Substitutions in an antibody Fv directed at Q58102

The target, UniProt Q58102: LMDVHVLFSGGKDSSLSAVILKKLGYNPHLITINFGVIPSYKLAEETAKILGFKHKVITLDRKIVEKAADMIIEHKYPGPAIQYVHKTVLEILADEYSILADGTRRDDRVPKLSYSEIQSLEMRKNIQYITPLMGFGYKTLRHLASEFFILEEIKSGTKLSSDYEAEIRHILKERGESPEKYFPEHKQTRVVGLKKEI

The starting Fv: VH: EVQLVESGGGLVKPGGSLRLSCAASGFTFSEYYMSWVRQTPEKRLEWVAYITSSGSTIYFPDSVQGRFTISRDNAKNSLYLQMNSLRAEDTAVYYCAREPWYDSEYFDYWGQGTTVTVSS VL: DIVMTQTPLSLSVTPGQPASISCKSSQSLLHYEGKTYLNWYLQKPGQSPQLLIYEVSNRFSGVPDRFSGSGSGTDFTLKISRVEAEDVGVYYCMQSIQWPYTFGGGTKVEIK

A model of the two together, with the target as the first chain:
């Protein structure tokens, strides 16, 4: 079995990516990134237990999300900042792990590496970067998630989440900004149970 | 065919209570998030309650928070709205509306509505 | 709360002619992951609302291709390329980027 390290938020997409990789014969290891700002990883830890996959939290330099906050304040839009964080995380993990994956979907815009960016990452770091959901359309993903998962929604600003947004929101607040100006409150999903065995 | 049928509307005095029901058929009810949306006599649409597929997460706007309760019975394919401490401004046609749970934030099907009138 | 403003309030259209409805939000509806949470509904006379367009420009199943949506950020437009008798009713935009979900005030479309 080949080990694959999956960037994991505890949401439906990263969870489905892990399940698909398991069904394909990989041995998934789930990684949740934290930047030492707040303990945003706790819900992802709970979901990893539900899924039955090995999981760890990797704490990276807070300066990464401090720079993301700088970018948001200067540009008044979070997209480039989220892309910067995601690319930086992948670069760092690529120094440690030879097969990386995440929950990027065909229709995602940010965070998402372009084809040339993927080629560059793979060649420079001598790794494989796998996006298992890229080959599936919305109807197939909806069907697969509904076969495996029980989902619940939370507000992005009301409970800790394991995506990059939670810690960036916290830094913006520390700087006297209103995070809602840049990150409107929206619903996010978490996998809270399984409907069938993986 | 997807069907959502509301019932339980009627005339009630201010301060009274009413319980609305929505019967669902033609789809796997337990896979969908549900909302109640009301249409005032002025034809404004207002979202008033939200419940996840399992029933574990519930949201209300401030205008009804503390007065309305939403619940569902997935075994009976039914959604409920308990309305307490009713006010004249709660007068509306109440619709149940279905939201796909996966990567979707819109109401794809609506019921026919049931009318609630709150007046002295 | 996000305020959704529709113009015009009503619109009288000769059959076969185009119609255009504007919806403006008080805040951007663009999520940083790239989706824009703006939807359009039609309520025909005597009926409940029905979904026309989701996420700015995606026609819901069964919606004729004469309906199109466009826009970004805070400014959105629904267009009907050739208005037909069955298109009469009240059109509503809705934002779903954040709680509470909010609707525009509606645009009534009538045939001249």
């Amino acid at each position: 079995l080949m080990d694959v390290h999956v960037l994991f938020s505890g949401g439906k997409d990263s969870s489905l990516s892990a399940v698909i990789l398991k069904k394909l014969g990989y041995n998934p290891h789930l990684i949740t990134i934290n930047f030492g700002v707040i303990p945003s990883y706790k819900l992802a830890e709970e979901t990893a237990k539900i899924l039955g996959f090995k999981h760890k939290v990797i704490t990276l330099d807070r300066k990464i999300v401090e720079k993301a906050a700088d970018m948001i304040i200067e540009h008044k839009y979070p997209g480039p900042a989220i892309q910067y964080v995601h690319k930086t995380v992948l670069e760092i993990l690529a120094d440690e792990y030879s097969i990386l994956a995440d929950g990027t979907r065909r229709d995602d815009r940010v965070p998402k590496l372009s084809y040339s960016e993927i080629q560059s990452l793979e060649m420079r770091k001598n790794i494989q970067y796998i996006t298992p959901l890229m080959g599936f359309g919305y109807k197939t993903l909806r069907h697969l998630a509904s076969e495996f998962f029980i989902l619940e929604e939370i507000k992005s600003g009301t409970k800790l989440s394991s995506d990059y947004e939670a810690e960036i929101r916290h830094i913006l607040k520390e700087r006297g900004e209103s995070p809602e100006k840049y990150f409107p409150e929206h619903k996010q999903t978490r996998v809270v149970g399984l409907k069938k065995e993986i | 065919e997807v069907q959502l049928v509301e019932s339980g509307g009627g005339l009630v005095k201010p301060g009274g209570s009413l319980r609305l029901s929505c019967a669902a058929s033609g789809f796997t009810f337990s896979e969908y998030y549900m909302s109640w949306v009301r249409q005032t006599p002025e034809k404004r649409l207002e979202w008033v309650a939200y419940i996840t597929s399992s029933g574990s997460t519930i949201y209300f706007p401030d205008s009804v928070q503390g007065r309305f309760t939403i619940s569902r019975d997935n075994a009976k394919n039914s959604l409920y709205l308990q309305m307490n401490s009713l006010r004249a401004e709660d007068t509306a046609v109440y619709y149940c509306a279905r939201e796909p749970w996966y990567d979707s934030e819109y109401f794809d099907y609506w019921g026919q509505g049931t009318t609630v009138t709150v007046s002295s | 709360d996000i305020v959704m403003t529709q113009t015009p309030l009503s619109l009288s259209v000769t059959p076969g002619q185009p119609a255009s409805i504007s919806c403006k939000s008080s805040q951007s509806l663009l999520h940083y992951e790239g989706k824009t949470y703006l939807n359009w509904y039609l309520q025909k006379p005597g009926q409940s609302p029905q979904l026309l367009i989701y996420e700015v420009s995606n026609r819901f199943s069964g919606v004729p291709d004469r309906f199109s949506g466009s826009g970004s950020g805070t400014d959105f437009t629904l267009k009907i390329s050739r208005v037909e008798a069955e298109d009469v009713g009240v059109y509503y935009c809705m934002q779903s980027i954040q709680w509470p979900y909010t609707f525009g005030g509606g645009t009534k479309v009538e045939i001249k």

The site on the target comprised helical residues including K12, Y138, R142 and E165, a strand from I150 to K155, strand residues K187 and T189, and loops around Y77, R105 and F183 to H186. Nothing was measured in a laboratory: every structure and outcome here was computed. Numbering is sequential along each chain. Binder residues are marked heavy-chain or light-chain, and all others belong to the target. Each trial was built on, and compared with, the best design so far, called the incumbent.

Trial 1. Heavy-chain E31D+T52S and light-chain N58E were made in the starting design, which had no reliable placement on the target. Together they had a neutral influence on predicted binding. The variant was no easier to place, so there were no contacts to interpret, and the starting design remained the incumbent.

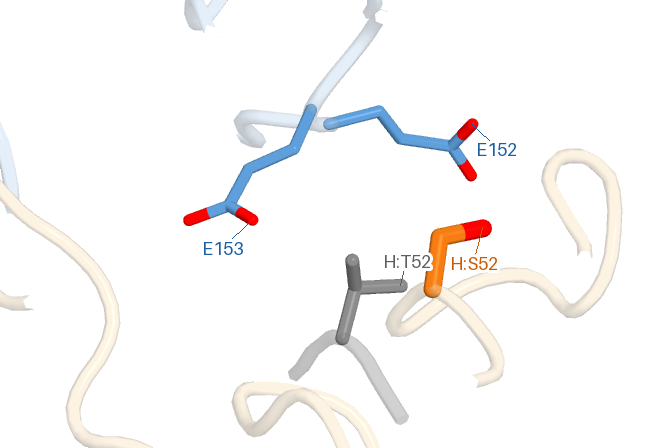
Heavy-chain T52S beside target E152 and E153, with the old side chain gray, the new one orange and target residues blue. Each close-up shows one of several predicted models, with close polar atoms joined by dashes; the discussion ignores those that don't recur across predictions.

Trial 2. Heavy-chain S53T and light-chain E33Q+W99L altered CDR-H2, CDR-L1 and CDR-L3, again at residues without defined partners. Predicted affinity turned out just as poor. The Fv still lacked a dependable binding position, and the substitutions were dropped.

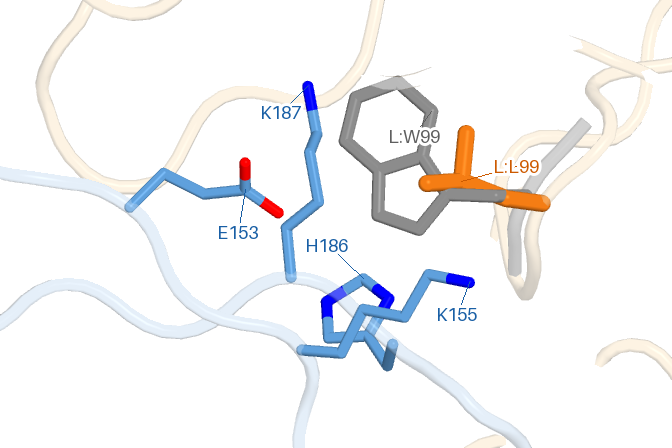
Light-chain W99L with target E153, K155, H186 and K187.

Trial 3. Heavy-chain S104D put a carboxylate into CDR-H3, replacing a serine with no assignable contacts. The model suggested that this left affinity far higher than before. The Fv now took a defined position, with the aspartate hydrogen-bonded to Y138 and salt-bridged to R142. Serine cannot pair its charge with an arginine, having none, so the new acid probably anchored the loop. This variant became the incumbent.

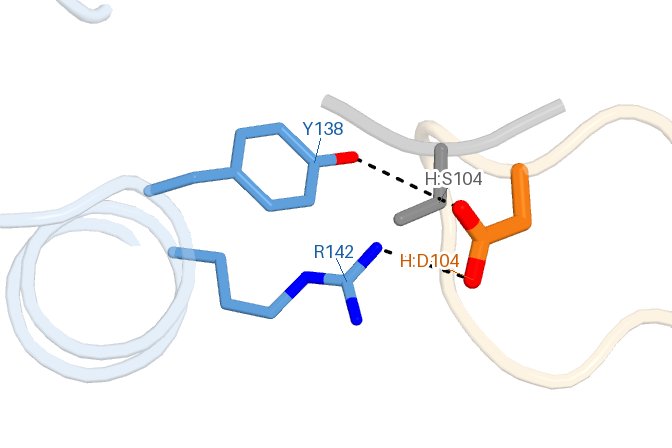
Heavy-chain S104D with target Y138 and R142.

Trial 4. Heavy-chain E31D+T52S was combined with light-chain W99F. The glutamate had no consistent partner, the threonine lay against E153, and the tryptophan shared a backbone hydrogen bond with E185. The set disfavored predicted binding and was dropped. The aspartate paired with K195, and the phenylalanine kept the backbone bond and met K187, but the serine only grazed E152 and E153. Heavy-chain Y102 also lost its contacts with L151 and K187, and these losses may have outweighed the gains.

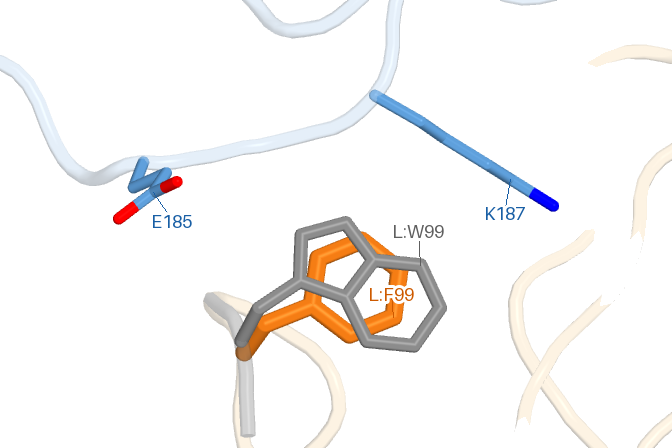
Light-chain W99F with target E185 and K187.

Trial 5. Heavy-chain Y102L+D103E changed neighbors in CDR-H3. The tyrosine had touched K12, R142, L151 and T189, with a backbone hydrogen bond to K187, while the aspartate had engaged Y138 and R142. Predicted affinity turned out higher, and both substitutions were kept. Leucine retained the tyrosine's contacts except R142. The longer glutamate formed salt bridges with K12 and R105, despite approaching the acidic D13. Spreading the loop's acids over separate basic partners plausibly helped, although neither substitution was tested alone.

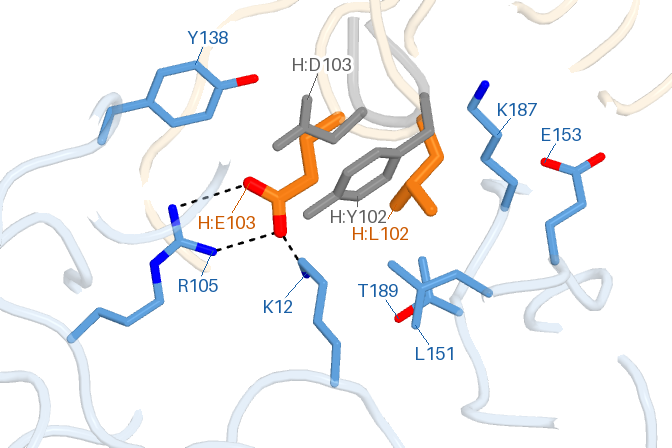
Heavy-chain Y102L+D103E with target K12, R105, Y138, L151 and T189.

Trial 6. Heavy-chain D104E lengthened the acid held by Y138 and R142, and light-chain E33Q neutralized a residue whose backbone bonded to that of R109. The model suggested that the pair left affinity slightly lower, so the incumbent stayed. Both new residues kept their predecessors' interactions. The small cost may have arisen elsewhere, as heavy-chain P100 lost its backbone hydrogen bond to R142 and heavy-chain L102 left K12.

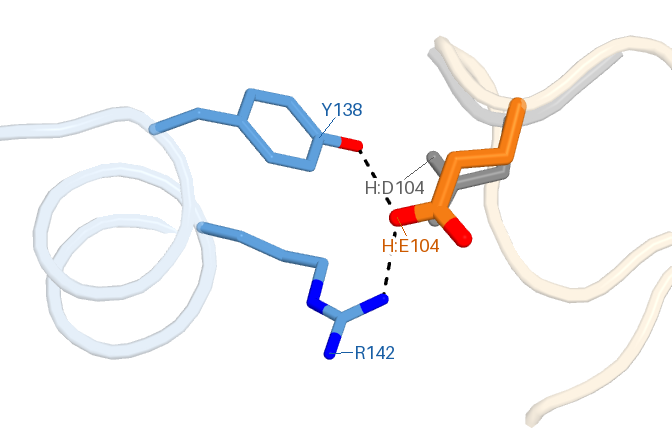
Heavy-chain D104E with target Y138 and R142.

Trial 7. Heavy-chain E31D+Y50W+L102F accompanied light-chain E33Q. The tyrosine had hydrogen-bonded to E153 and K187, and the leucine had rested against K12, L151 and T189. These substitutions disfavored binding in the model and were set aside. Tryptophan lay against E153 and K187 without the hydrogen bonds, while phenylalanine spread onto E153 and Q188, losing L151 and the backbone bond to K187. The aspartate again found K195. The two larger side chains may have fitted poorly together.

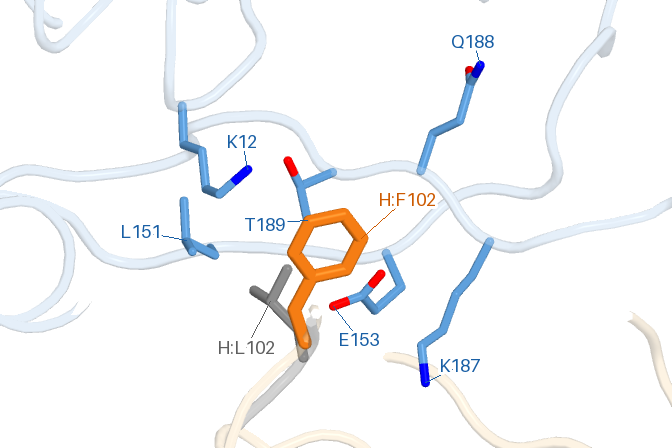
Heavy-chain L102F with target K12, L151, E153, K187, Q188 and T189.

Trial 8. Heavy-chain Y50E+E103D replaced the tyrosine bridging E153 and K187 and shortened the acid paired with K12 and R105. Predicted affinity turned out far lower, and the incumbent stood. The Fv could no longer be placed reliably. A new carboxylate beside E153 could have been repelled, and the aspartate may have fallen short of its partners. Since an earlier incumbent had docked with that aspartate, heavy-chain Y50E was the likelier cause, though it was not isolated.

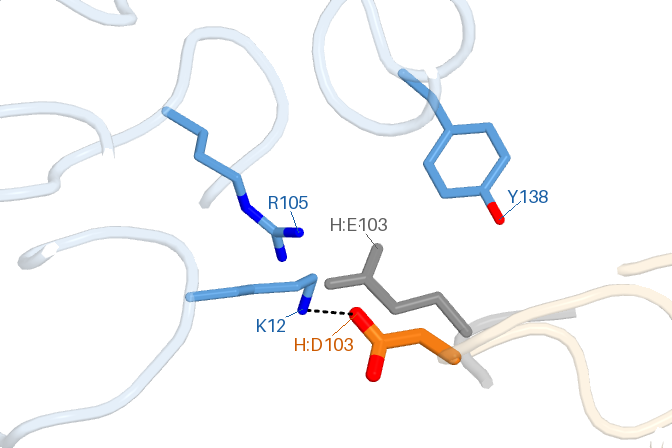
Heavy-chain E103D with target K12, R105 and Y138.

Trial 9. Heavy-chain S54R+L102F+D104E was joined by light-chain E33Q. The serine had hydrogen-bonded to E152, and the other residues had the partners described above. The model suggested that affinity stayed about where it was, and nothing was adopted. Arginine lay on I150 and formed a salt bridge with E152. Phenylalanine kept the leucine's packing but lost the backbone bond, and the glutamate still held Y138 and R142. Gains and losses may have cancelled.

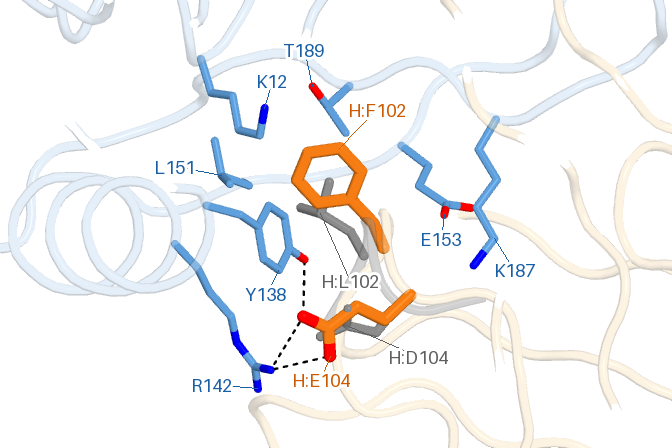
Heavy-chain L102F+D104E with target K12, Y138, R142, L151 and T189.

Trial 10. Light-chain W99L, alone, removed an indole that only brushed E153 and E185 in the incumbent. It had a roughly neutral influence on predicted binding and was not kept. Leucine made similarly faint contact with E185 and K187. Heavy-chain E105 and light-chain Y101 picked up K187, while heavy-chain L102 lost its backbone bond to it. The large ring apparently contributed little here.

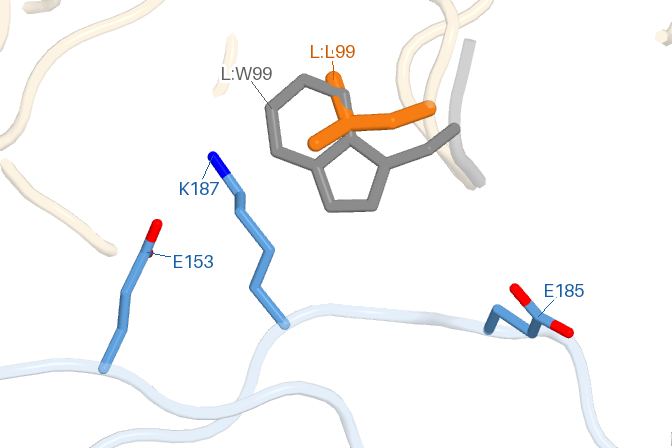
Light-chain W99L with target E153, E185 and K187.

Trial 11. Heavy-chain S54R was combined with light-chain E33Q+K35R. The serine had bonded to E152 and the glutamate's backbone to R109, while the lysine had no lasting contact. Predicted affinity turned out slightly higher, and all three were carried forward. Heavy-chain R54 lay against I150, heavy-chain S56 met E152, and the glutamine preserved the backbone bond. Light-chain R35 sat near the like-charged R105. Extra packing along the strand may have helped, but the contacts did not clearly explain the gain.

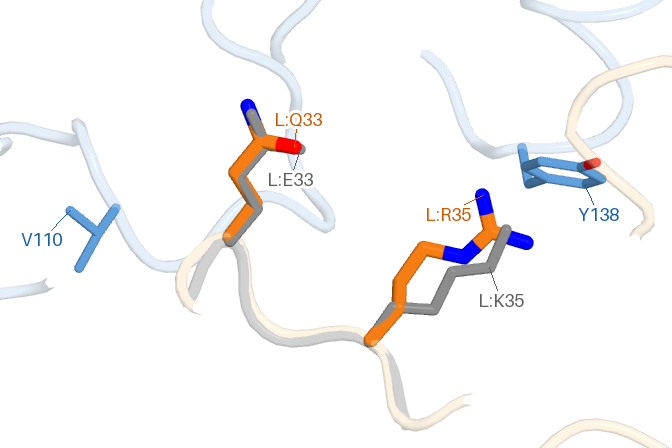
Light-chain E33Q+K35R with target V110 and Y138.

Trial 12. Heavy-chain T52N+D104E and light-chain W99L replaced, respectively, the threonine on E153, the aspartate on Y138 and R142, and the tryptophan backbone-bonded to E185. The model suggested that they left affinity about the same, so the incumbent remained. Asparagine added a hydrogen bond to E153, glutamate kept both partners, and leucine traded E185 for packing on K187. Heavy-chain Y50 lost its hydrogen bonds to E153 and K187, suggesting an exchange of interactions with little net benefit.

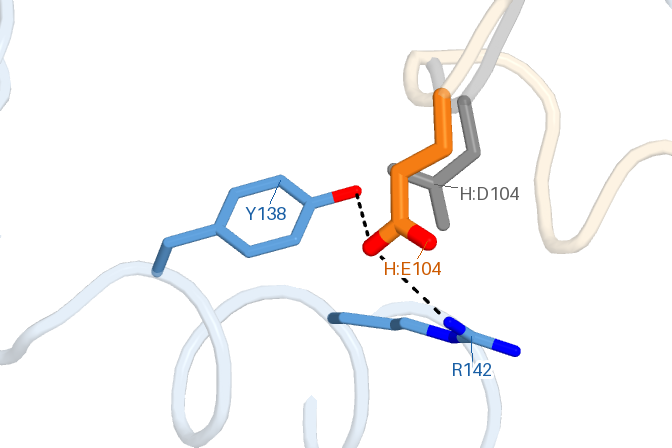
Heavy-chain D104E beside target Y138 and R142.

Trial 13. Heavy-chain E31W accompanied light-chain Y32V+Q33Y. The glutamate had only skimmed K195, and the glutamine had bonded through its backbone to R109. The tyrosine had nestled against P78, I82 and F183 while hydrogen-bonding to E165. The set strongly disfavored predicted binding and was dropped. No trustworthy placement survived. Valine has neither the reach nor the hydroxyl of tyrosine, which offered a likely explanation, although either new aromatic residue could also have interfered.

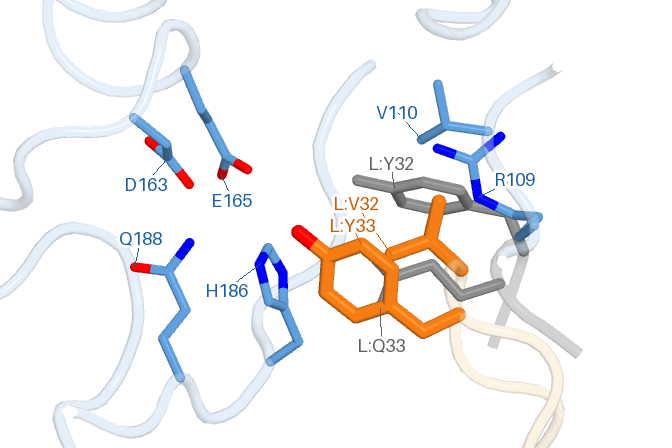
Light-chain Y32V+Q33Y, with the old binder overlaid on the new pose, near target R109, V110, E165 and H186.

Trial 14. Heavy-chain L102F+D104E enlarged the leucine, then touching L151 and T189, and the aspartate on Y138 and R142. Computed affinity turned out lower, and neither was kept. The glutamate retained its partners, but phenylalanine left L151 to lie along K187, Q188 and T189, and heavy-chain W101 lost its hydrogen bond to S146. The added bulk may have disturbed the seating of CDR-H3.

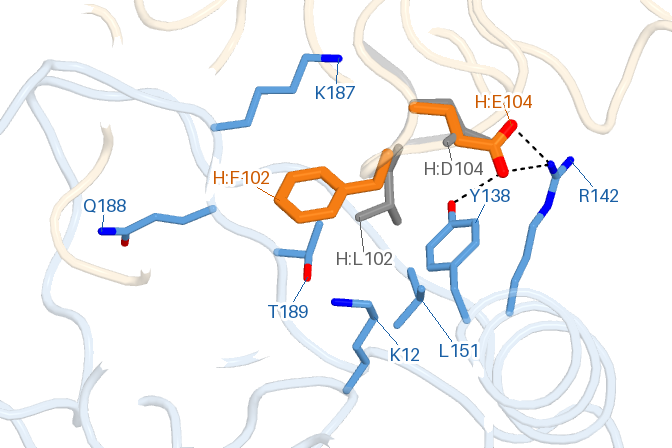
Heavy-chain L102F+D104E with target Y138, R142, L151, K187, Q188 and T189.

Trial 15. Heavy-chain Y50W+L102F came with light-chain W99L. The old residues had engaged E153 and K187, L151 and T189, and the E185 backbone, respectively. The model suggested that the set left affinity lower than before, and the incumbent stayed. Heavy-chain W50 packed without the tyrosine's hydrogen bonds, heavy-chain F102 added K12 and E153, and light-chain L99 moved to K155. Heavy-chain W101 again lost its bond to S146. The additional packing apparently did not repay the lost polar interactions.

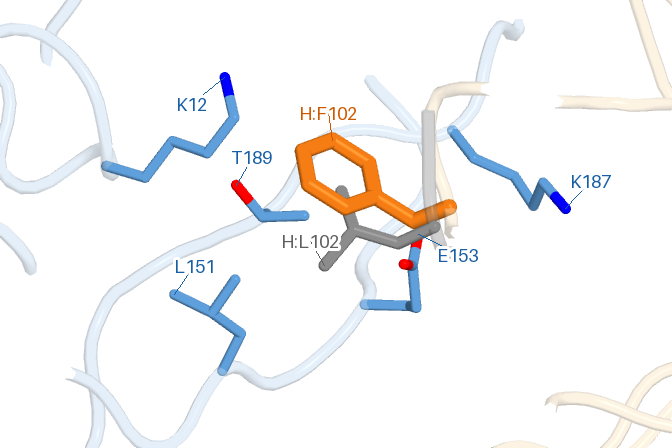
Heavy-chain L102F with target K12, L151, E153, K187 and T189.

Trial 16. Heavy-chain Y50W+T52N+D104E changed the tyrosine bonded to E153 and K187, the threonine against E153, and the aspartate on Y138 and R142. The combination favored predicted binding and became the incumbent. Tryptophan covered E153 and K187, asparagine hydrogen-bonded to E153, and glutamate preserved the anchor. Heavy-chain Y33 also gained a hydrogen bond to E153 and packing on E153 and K187. Asparagine may have supplied polar contact that the tryptophan gave up. Both earlier sets containing heavy-chain Y50W had also carried heavy-chain L102F, so keeping leucine may have mattered too.

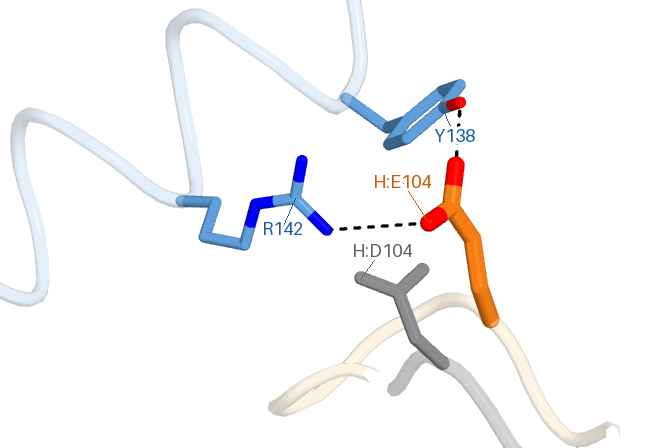
Heavy-chain D104E next to target Y138 and R142.

The best design came from trial 16, with predicted binding far better than the start and a confidently modelled interface. It carried heavy-chain Y50W+T52N+S54R+Y102L+D103E+S104E and light-chain E33Q+K35R.

Its sequence: VH: EVQLVESGGGLVKPGGSLRLSCAASGFTFSEYYMSWVRQTPEKRLEWVAWINSRGSTIYFPDSVQGRFTISRDNAKNSLYLQMNSLRAEDTAVYYCAREPWLEEEYFDYWGQGTTVTVSS VL: DIVMTQTPLSLSVTPGQPASISCKSSQSLLHYQGRTYLNWYLQKPGQSPQLLIYEVSNRFSGVPDRFSGSGSGTDFTLKISRVEAEDVGVYYCMQSIQWPYTFGGGTKVEIK

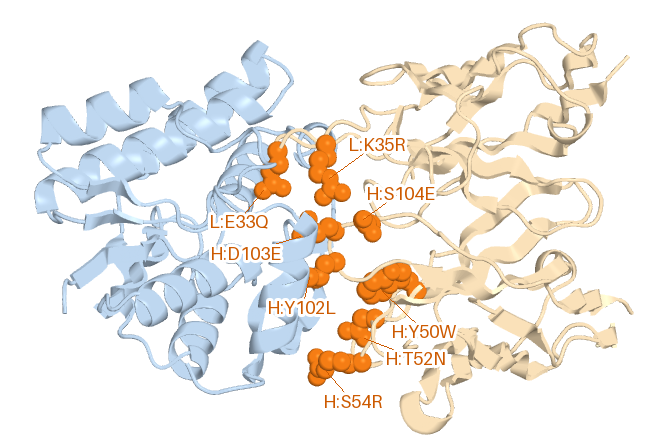
The whole final complex, with the target pale blue, the binder pale orange and side chains that differ from the start as orange spheres.

The predictions most clearly favored an acid at heavy-chain 104, facing Y138 and R142. Aspartate there gave a large gain by itself, and glutamate made the same bonds without a demonstrated advantage of its own. Beside it, the favored pairing was leucine at heavy-chain 102, against L151, and glutamate at heavy-chain 103, long enough to reach K12 and R105. Along I150 to E153, the predictions favored aromatic packing combined with hydrogen-bond donors and a positive charge, supplied by heavy-chain Y33, W50, N52 and R54. Light-chain Y32 provided a ring for the P78, I82 and F183 patch and a hydroxyl for E165, whereas light-chain 99 tolerated leucine.

The predictions argued against phenylalanine at heavy-chain 102, which never appeared in an improvement. They argued more strongly against an acid at heavy-chain 50 combined with a shortened heavy-chain 103, and against shrinking light-chain Y32 while adding aromatic residues at light-chain 33 and heavy-chain 31. Each of these cautions rested on combined substitutions.